# Mutational analysis of a minibinder against a DUF6457 protein

The target was a DUF6457 domain-containing protein from Actinomycetes.

Target sequence: MSENDEILQDWARRLAERLGVPLEQVPVDDILGLAGVAAHQVIRPAAPLTTYLVGFAAGLSVAGGEGGDRPGPAMELYAEAARRLAHRVAAEREAGESTS

Starting binder sequence: SNEEGIATVYQILDSIDEGDFDKAFKLFKKLAGYISKDDMKIAKEQTDKLKSLKDNNPKPSKENKDEALKAEGKLLPILVPAKIKLSQ

Predicted complex (target, then binder):
Amino acid sequence: MSENDEILQDWARRLAERLGVPLEQVPVDDILGLAGVAAHQVIRPAAPLTTYLVGFAAGLSVAGGEGGDRPGPAMELYAEAARRLAHRVAAEREAGESTS
Amino acid sequence: SNEEGIATVYQILDSIDEGDFDKAFKLFKKLAGYISKDDMKIAKEQTDKLKSLKDNNPKPSKENKDEALKAEGKLLPILVPAKIKLSQ
């Protein structure tokens, strides 16, 4: 439990360093939370796709020169938009279940 | 304040989810100090489009829903620079 958290934080730190991403702290819990919402509300394979697209969108936004921080605030907004879409998809699916 | 501005960004998302696109645009106008005139025009165009899609399609088709998602996707990048500036 705390050992797995330590492994993930250390992995994220080392990977960020290897990739040249100078994040002081990788928001592992926020990323896992987003992945969990996508997996449960859409379908399990949506988790890696969602985290990839949110990260990509946040990266594009700071590449345009508007970010003072690394993509933190942009990622927060894109992650929230992704969570809202996942819940909408789940709600639409439940509304359609009665028509089968 | 910066806190009020950030709340406005998320209230715009709330308004879009609720389908209240007149409210969404009024909230965009509250962020006029953080949004360019060109982007404000886009915000108006896309919120009007979303309103028209909703009003004309009470039982939206898949194509209507896809068109709405595209309009929403044009609004979201407008909010990103505002969120970044407000978070500083």

All structures and effects on binding reported here came from a predictive model, not from laboratory measurement.

## 1. Y10V and E72R

The candidate combining Y10V in helix 1 with E72R in helix 4 was expected to be a much weaker binder than the starting sequence. Binder Tyr10 had packed against target Leu77 and Glu80, and binder Glu72 had formed a salt bridge with target Arg88. The candidate could not be placed reliably on the target. Losing the aromatic ring or reversing the charge opposite an arginine could each have been responsible. The starting sequence remained the parent sequence.

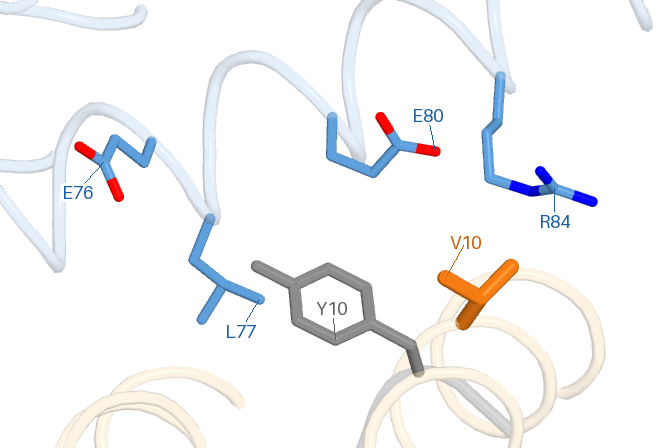
Y10V near target Glu76, Leu77, Glu80 and Arg84, with the old side chain in gray, the new one in orange and target residues in blue. In every panel, a dashed line is a polar contact in that particular model; the text follows the consensus of the predictions, so the two can differ.

## 2. P77Q

P77Q, in helix 4, was predicted to be neutral and was not retained. Binder Pro77 had only grazed target Tyr78, whereas the glutamine formed a hydrogen bond to it. Elsewhere, binder Lys65 gained salt bridges with target Glu92 and Glu97, and binder Val80 gained packing against target Leu77. These added contacts brought no evident advantage.

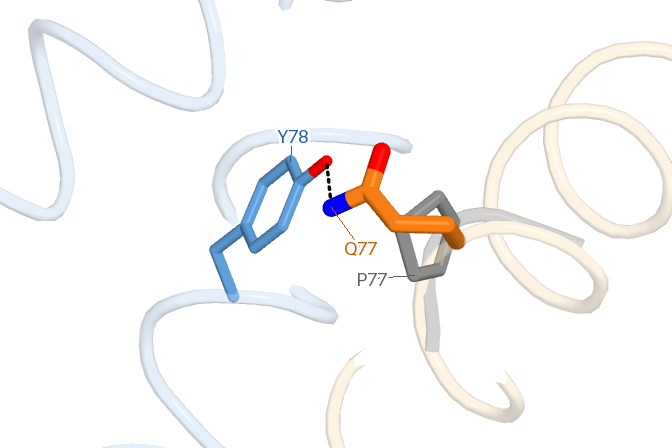
P77Q beside target Tyr78.

## 3. L13Y and K83R

With L13Y in helix 1 and K83R in helix 4, the candidate was expected to bind about as well as the parent sequence, which stayed unchanged. Binder Leu13 had packed against target Arg84. Tyrosine kept that contact, reached target Glu80 and hydrogen-bonded to the backbone of target Leu77. Binder Arg83 preserved the lysine's salt bridge with target Glu76 but packed against target Leu77 instead of Pro73.

Binder Tyr10 gained a hydrogen bond to target Glu76, binder Tyr10 and Leu76 lost their packing on target Leu77, and binder Ile84 replaced Ser87 against target Pro73. Gains and losses may have cancelled.

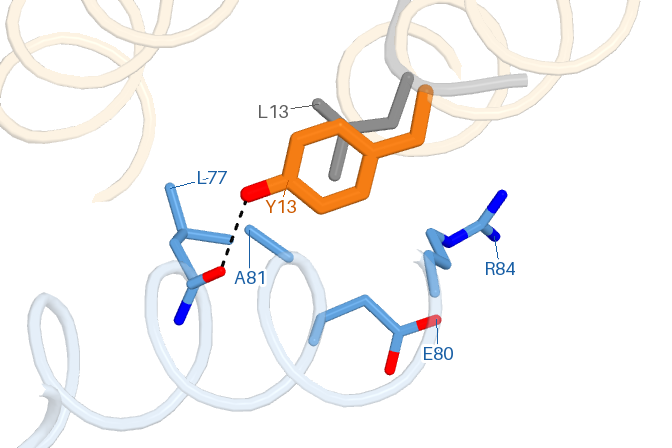
L13Y among target Leu77, Glu80, Ala81 and Arg84.

## 4. L13R and I84F

L13R in helix 1 and I84F in helix 4 were together predicted to be strongly deleterious and were discarded. Binder Arg13 packed against target Glu80 as well as Arg84, but put a positive charge beside that arginine, where leucine had been uncharged. Binder Phe84 lay against target Gly67 and Gly68, whereas isoleucine had brushed target Glu66, Pro73 and Ala74.

Binder Val9 and Tyr10 lost their packing on target Leu77, and the tyrosine also left target Glu80. Repulsion and a looser helix 1 plausibly outweighed gains such as a salt bridge from binder Lys65 to target Glu92.

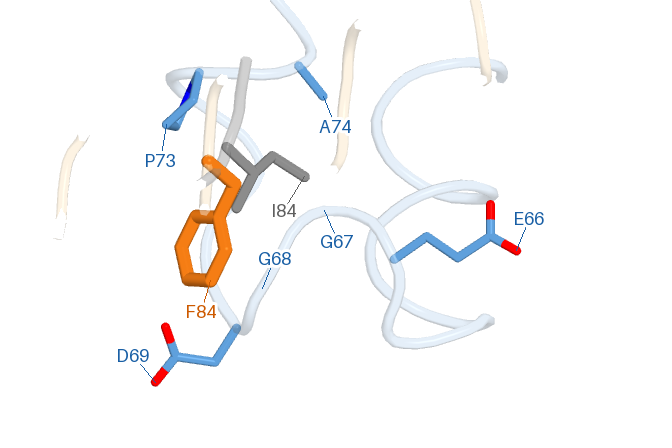
I84F with target Glu66, Gly67, Gly68, Pro73 and Ala74.

## 5. L79Q and I84T

The helix 4 mutations L79Q and I84T gave a candidate expected to be a far weaker binder, and neither was kept. In the parent sequence, binder Leu79 had made marginal contact with target Leu77, as had binder Ile84 with target Glu66, Pro73 and Ala74. No dependable bound arrangement emerged for the candidate. Both replacements increased polarity and might have disturbed the binder's own packing, but such light contacts did not explain so large an effect.

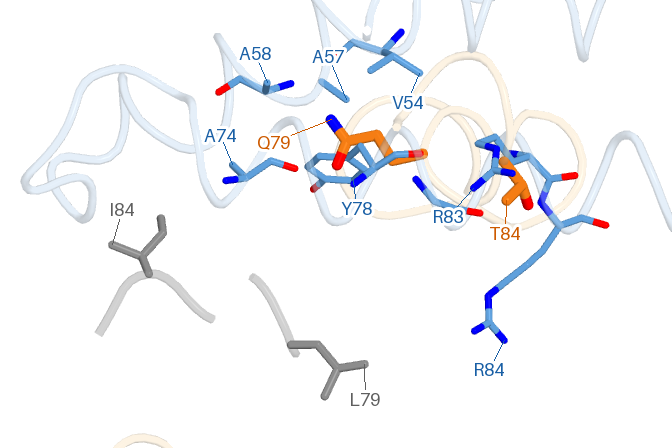
I84T and L79Q superimposed on the parent sequence's pose, with target residues including Ala74, Tyr78, Glu80 and Arg84.

## 6. I84N

On its own, I84N in helix 4 was predicted to be neutral, so the parent sequence stood. In place of the isoleucine's glancing contacts, binder Asn84 hydrogen-bonded to the backbone of target Glu66 and Gly67 and packed against the glycine. Binder Lys83 and Ser87 lost their packing on target Pro73. Position 84 thus appeared not to require a hydrophobic side chain.

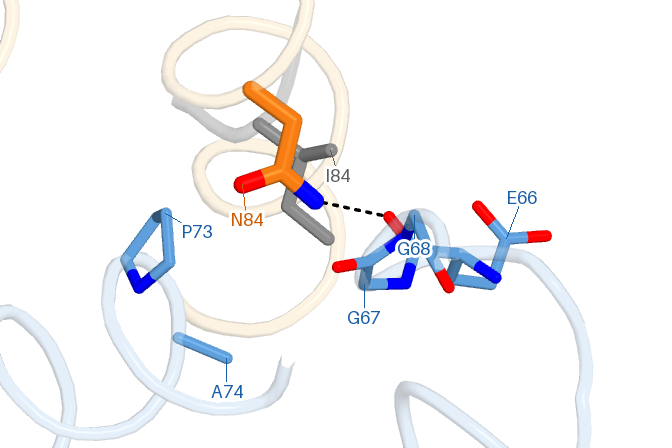
I84N near target Glu66, Gly67, Gly68, Pro73 and Ala74.

## 7. L69F and L76R

The candidate carrying L69F and L76R, both in helix 4, was expected to be a weaker binder and was set aside. Binder Phe69 packed against target Leu85, which leucine had scarcely reached. Binder Leu76 had rested on target Leu77, Tyr78 and Ala81, and arginine exchanged this packing for a position near the like charge of target Arg88. Binder Val80 also left target Ala74, while binder Lys83 gained a hydrogen bond to the backbone of target Pro73. Replacing nonpolar packing with repulsion was a likely cost, although the mutations were not separated.

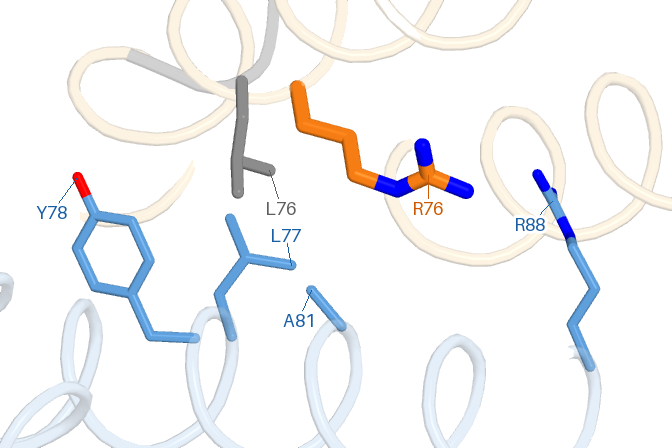
L76R with target Leu77, Tyr78, Ala81 and Arg88.

## 8. L13I and I84H

For L13I in helix 1 with I84H in helix 4, the predicted effect was strongly deleterious, and both were dropped. Binder Ile13 packed against target Arg84 as leucine had, while binder His84 held no persistent contact where isoleucine had made faint ones. Binder Val9 separated from target Leu77, and binder Lys83 and Ser87 lost their packing on target Pro73. This suggested poorer seating of both helices, which could not be assigned to either mutation.

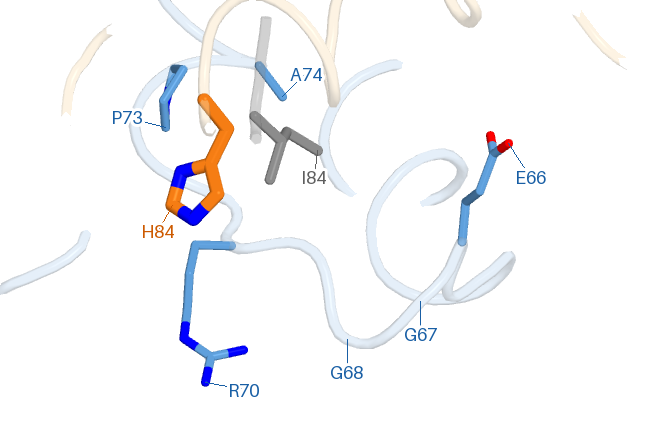
I84H near target Glu66, Gly67, Arg70, Pro73 and Ala74.

## 9. P77K

P77K, in helix 4, was predicted to be beneficial, and this candidate became the parent sequence. Binder Lys77 made no lasting target contact, whereas proline had grazed target Tyr78. Binder Lys65 gained a salt bridge with target Glu92, and binder Val80 and Lys83 gained packing on target Leu77.

Removing a proline can regularize a helix. However, the neutral P77Q had also removed it and produced some of the same contacts. Lysine's charge or helical preference may have mattered, but the contacts left the difference unresolved.

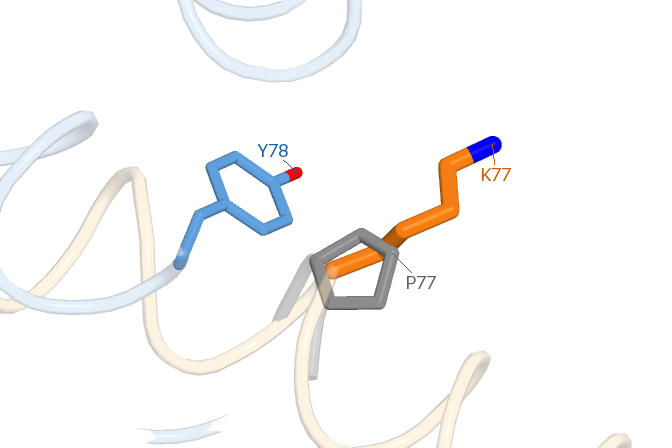
P77K beside target Tyr78.

## 10. D38G

D38G, in helix 3, was expected to leave binding essentially unchanged and was not carried forward. Neither the binder's aspartate nor the glycine engaged the target, consistent with a position outside the interface.

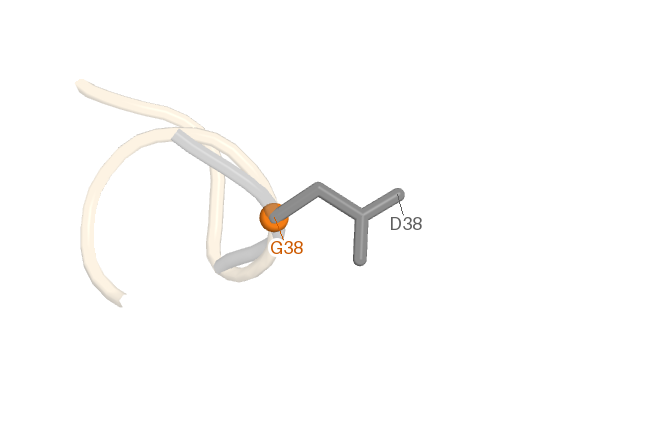
D38G, with no target residue near enough to be shown.

## 11. L13P and I84E

Combining L13P in helix 1 with I84E in helix 4 was predicted to be deleterious, and the parent sequence was kept. Binder Pro13 retained the leucine's contact with target Arg84. Binder Glu84 packed against target Gly67 and Pro73, in a region that isoleucine had only skimmed. Binder Val9 lost its packing on target Leu77, as did binder Ser87 on target Pro73. Proline lacks a backbone amide hydrogen and may have distorted helix 1, though its effect was not isolated.

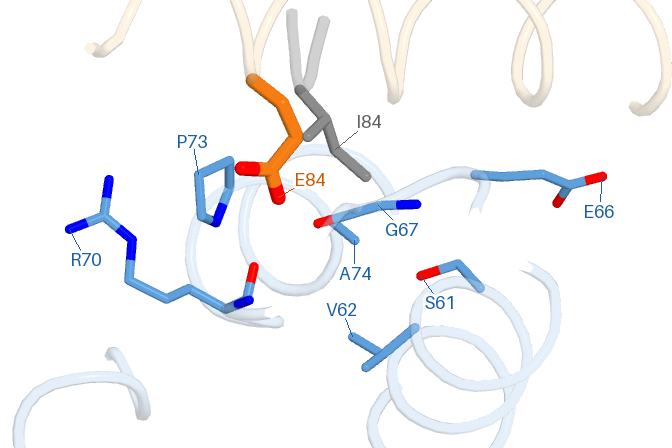
I84E among target Ser61, Val62, Glu66, Gly67, Pro73 and Ala74.

## 12. L13K and K83M

The candidate with L13K in helix 1 and K83M in helix 4 was expected to be a much weaker binder and was rejected. Binder Leu13 had rested against target Arg84, while binder Lys83 had packed on target Pro73 and Leu77 and paired with target Glu76. The new complex was too uncertain for contacts to be assigned. Methionine cannot form that salt bridge, and the new lysine might have repelled target Arg84.

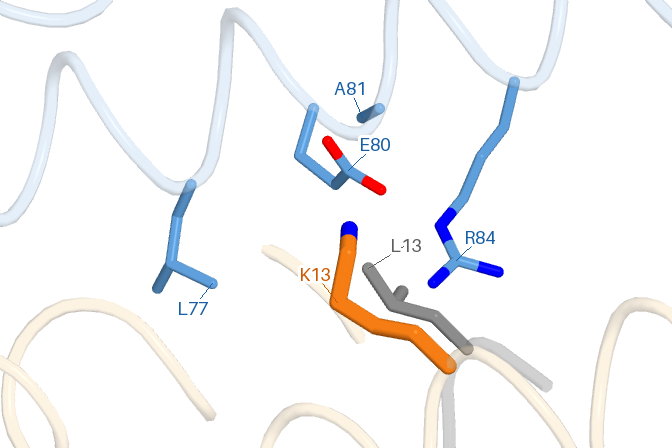
L13K with target Leu77, Glu80, Ala81 and Arg84.

## 13. E72Y and V80F

E72Y and V80F, both in helix 4, were jointly predicted to be highly deleterious and were not adopted. Binder Glu72 had paired with target Arg88, and binder Val80 had fitted against target Ala74, Leu77 and Tyr78. The candidate had no well-defined placement on the target. Loss of the negative charge, crowding by phenylalanine in a space suited to valine, or both could have accounted for this.

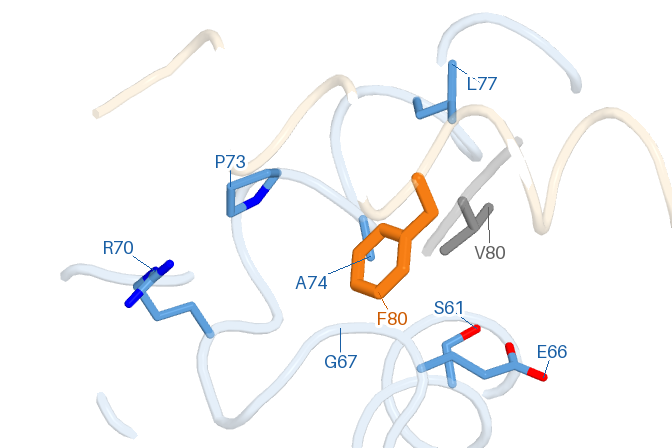
V80F near target residues including Pro73, Ala74 and Leu77.

## 14. Y34N and K54R

With Y34N in a loop and K54R in helix 3, the candidate was expected to be a stronger binder. Both mutations joined P77K in the parent sequence. Neither binder position contacted the target consistently before or after mutation, so the interface offered no explanation. An indirect effect on the binder's fold was possible, but neither mutation could be credited alone.

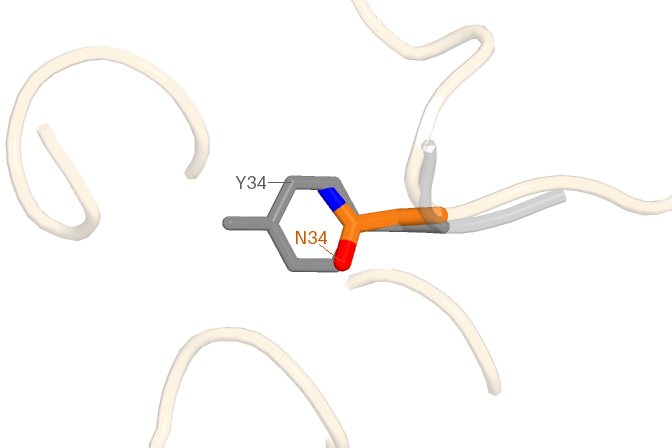
Y34N, with no target residue within drawing range.

## 15. L13W

The single helix 1 mutation L13W was predicted to be strongly deleterious, and leucine was retained. Binder Trp13 kept the packing on target Arg84 and added contact with target Ala81, so no lost contact accounted for the result. Tyrosine had been tolerated here alongside K83R, arguing against a general exclusion of aromatic rings. The larger indole may have fitted poorly between the binder and the target helix.

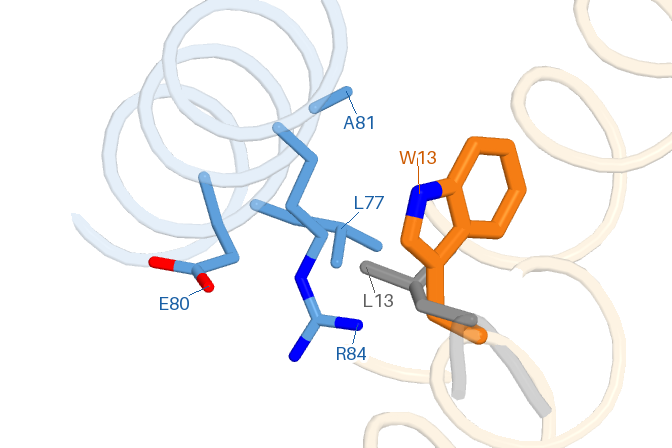
L13W among target Leu77, Glu80, Ala81 and Arg84.

## 16. L76W

L76W, in helix 4, yielded a candidate expected to be a far weaker binder, which was discarded. Binder Leu76 had packed against target Leu77, Tyr78 and Ala81. Tryptophan kept target Leu77 and Ala81 but gave up Tyr78 for Glu80 and Arg84, and binder Lys83 lost its packing on target Pro73. Together with the L76R candidate, this suggested that the patch suited a nonpolar side chain of moderate size.

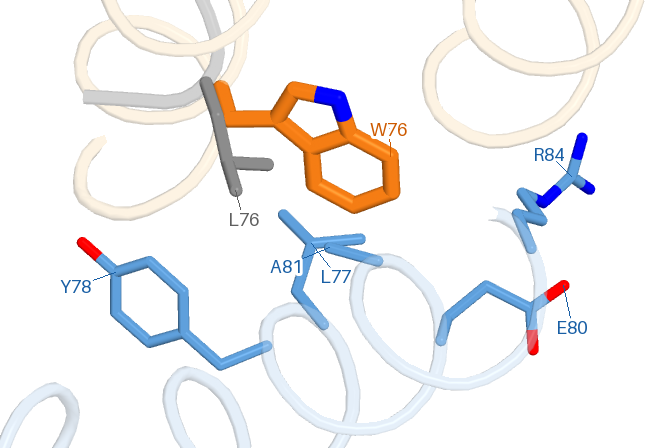
L76W with target Leu77, Tyr78, Glu80, Ala81 and Arg84.

## 17. V9I and E63A

V9I in helix 1 and E63A in helix 4 were together predicted to be beneficial, and both entered the parent sequence. Binder Ile9 packed against target Leu77 as valine had, and binder position 63 had no sustained target contact with either side chain. The extra carbon of isoleucine may have improved the fit, and alanine may have stabilized its helix, but their contributions were not separable.

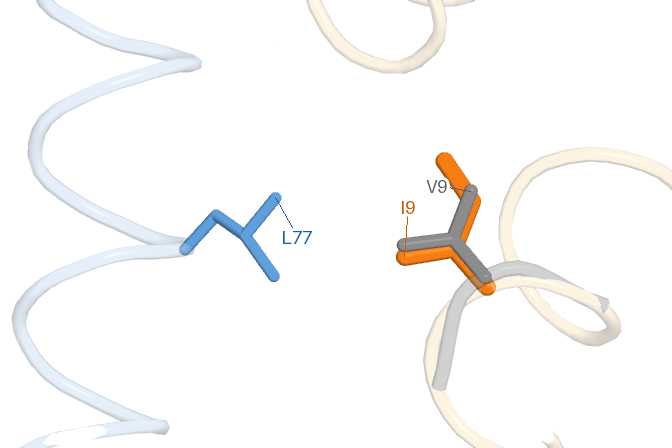
V9I beside target Leu77.

## 18. L69D and L79Y

The helix 4 pair L69D and L79Y was predicted to be deleterious, leaving the parent sequence in place. Binder Asp69, like leucine, only brushed target Leu85 and Arg88 and formed no salt bridge. Binder Tyr79 turned a marginal contact with target Leu77 into packing, while binder Leu76 lost its own contact with that residue. Binder Leu13 gained packing on target Leu77 and Glu80 and a backbone hydrogen bond to target Arg84. A shift of binder Leu76, or aspartate's low helix propensity, may have outweighed these gains.

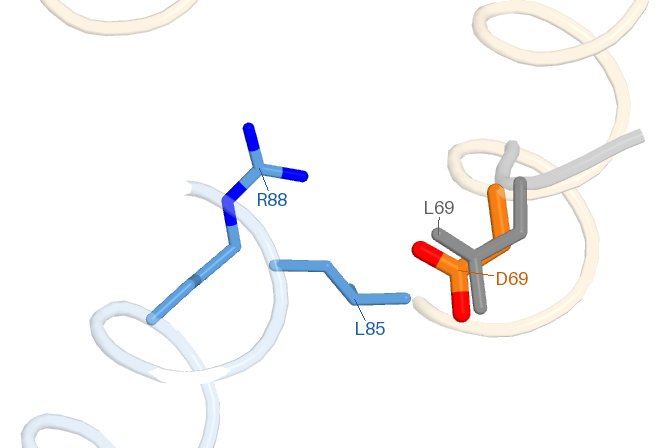
L69D near target Leu85 and Arg88.

## Best sequence

Candidate 17 was the best overall, carrying V9I, Y34N, K54R, E63A and P77K. It was expected to be a much stronger binder than the starting sequence, and its interface was modelled with confidence.

Final binder sequence: SNEEGIATIYQILDSIDEGDFDKAFKLFKKLAGNISKDDMKIAKEQTDKLKSLRDNNPKPSKANKDEALKAEGKLLKILVPAKIKLSQ

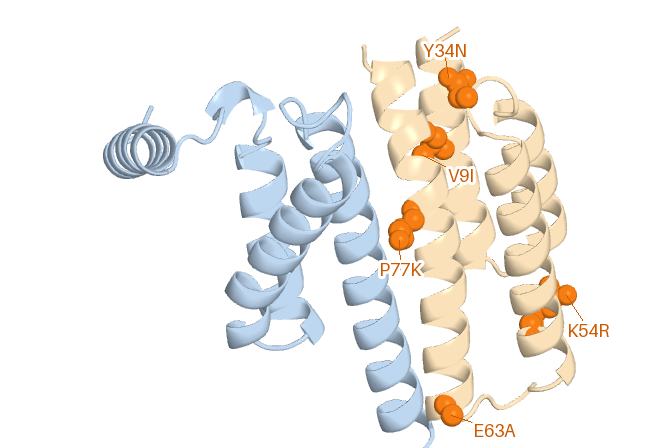
The final complex, with the target in pale blue, the binder in pale orange and the side chains that differ from the start as orange spheres.

## What the predictions favored for this target

The predictions favored nonpolar packing on the helical target surface around Leu77. Binder Ile9, Tyr10 and Leu76 covered that residue, with Leu76 also reaching target Tyr78 and Ala81. Binder Val80 met target Ala74 and Tyr78, and binder Leu13 lay against target Arg84. At the edge, binder Ile84 and Ser87 touched target Ala74 and Pro73, respectively, although asparagine was tolerated at binder position 84.

Complementary charges flanked this patch. Binder Asp14 and Asp17, neither of which was varied, paired with target Arg84, and binder Asp17 and Glu72 paired with target Arg88. Binder Lys83 and Lys65 matched target Glu76 and Glu92, respectively. Lysine was also preferred to proline at binder position 77, and like most retained mutations it made no steady target contact.

The clearest substitutions to avoid were tryptophans at binder positions 13 and 76. On evidence from paired mutations only, the predictions also disfavored positive charge at those positions, valine at binder position 10, phenylalanine at 80, and loss of the salt-bridging charge at 72 or 83. Overall, they favored medium-sized aliphatic side chains at binder positions 9, 13, 76 and 80, bordered by charges opposite to the target's.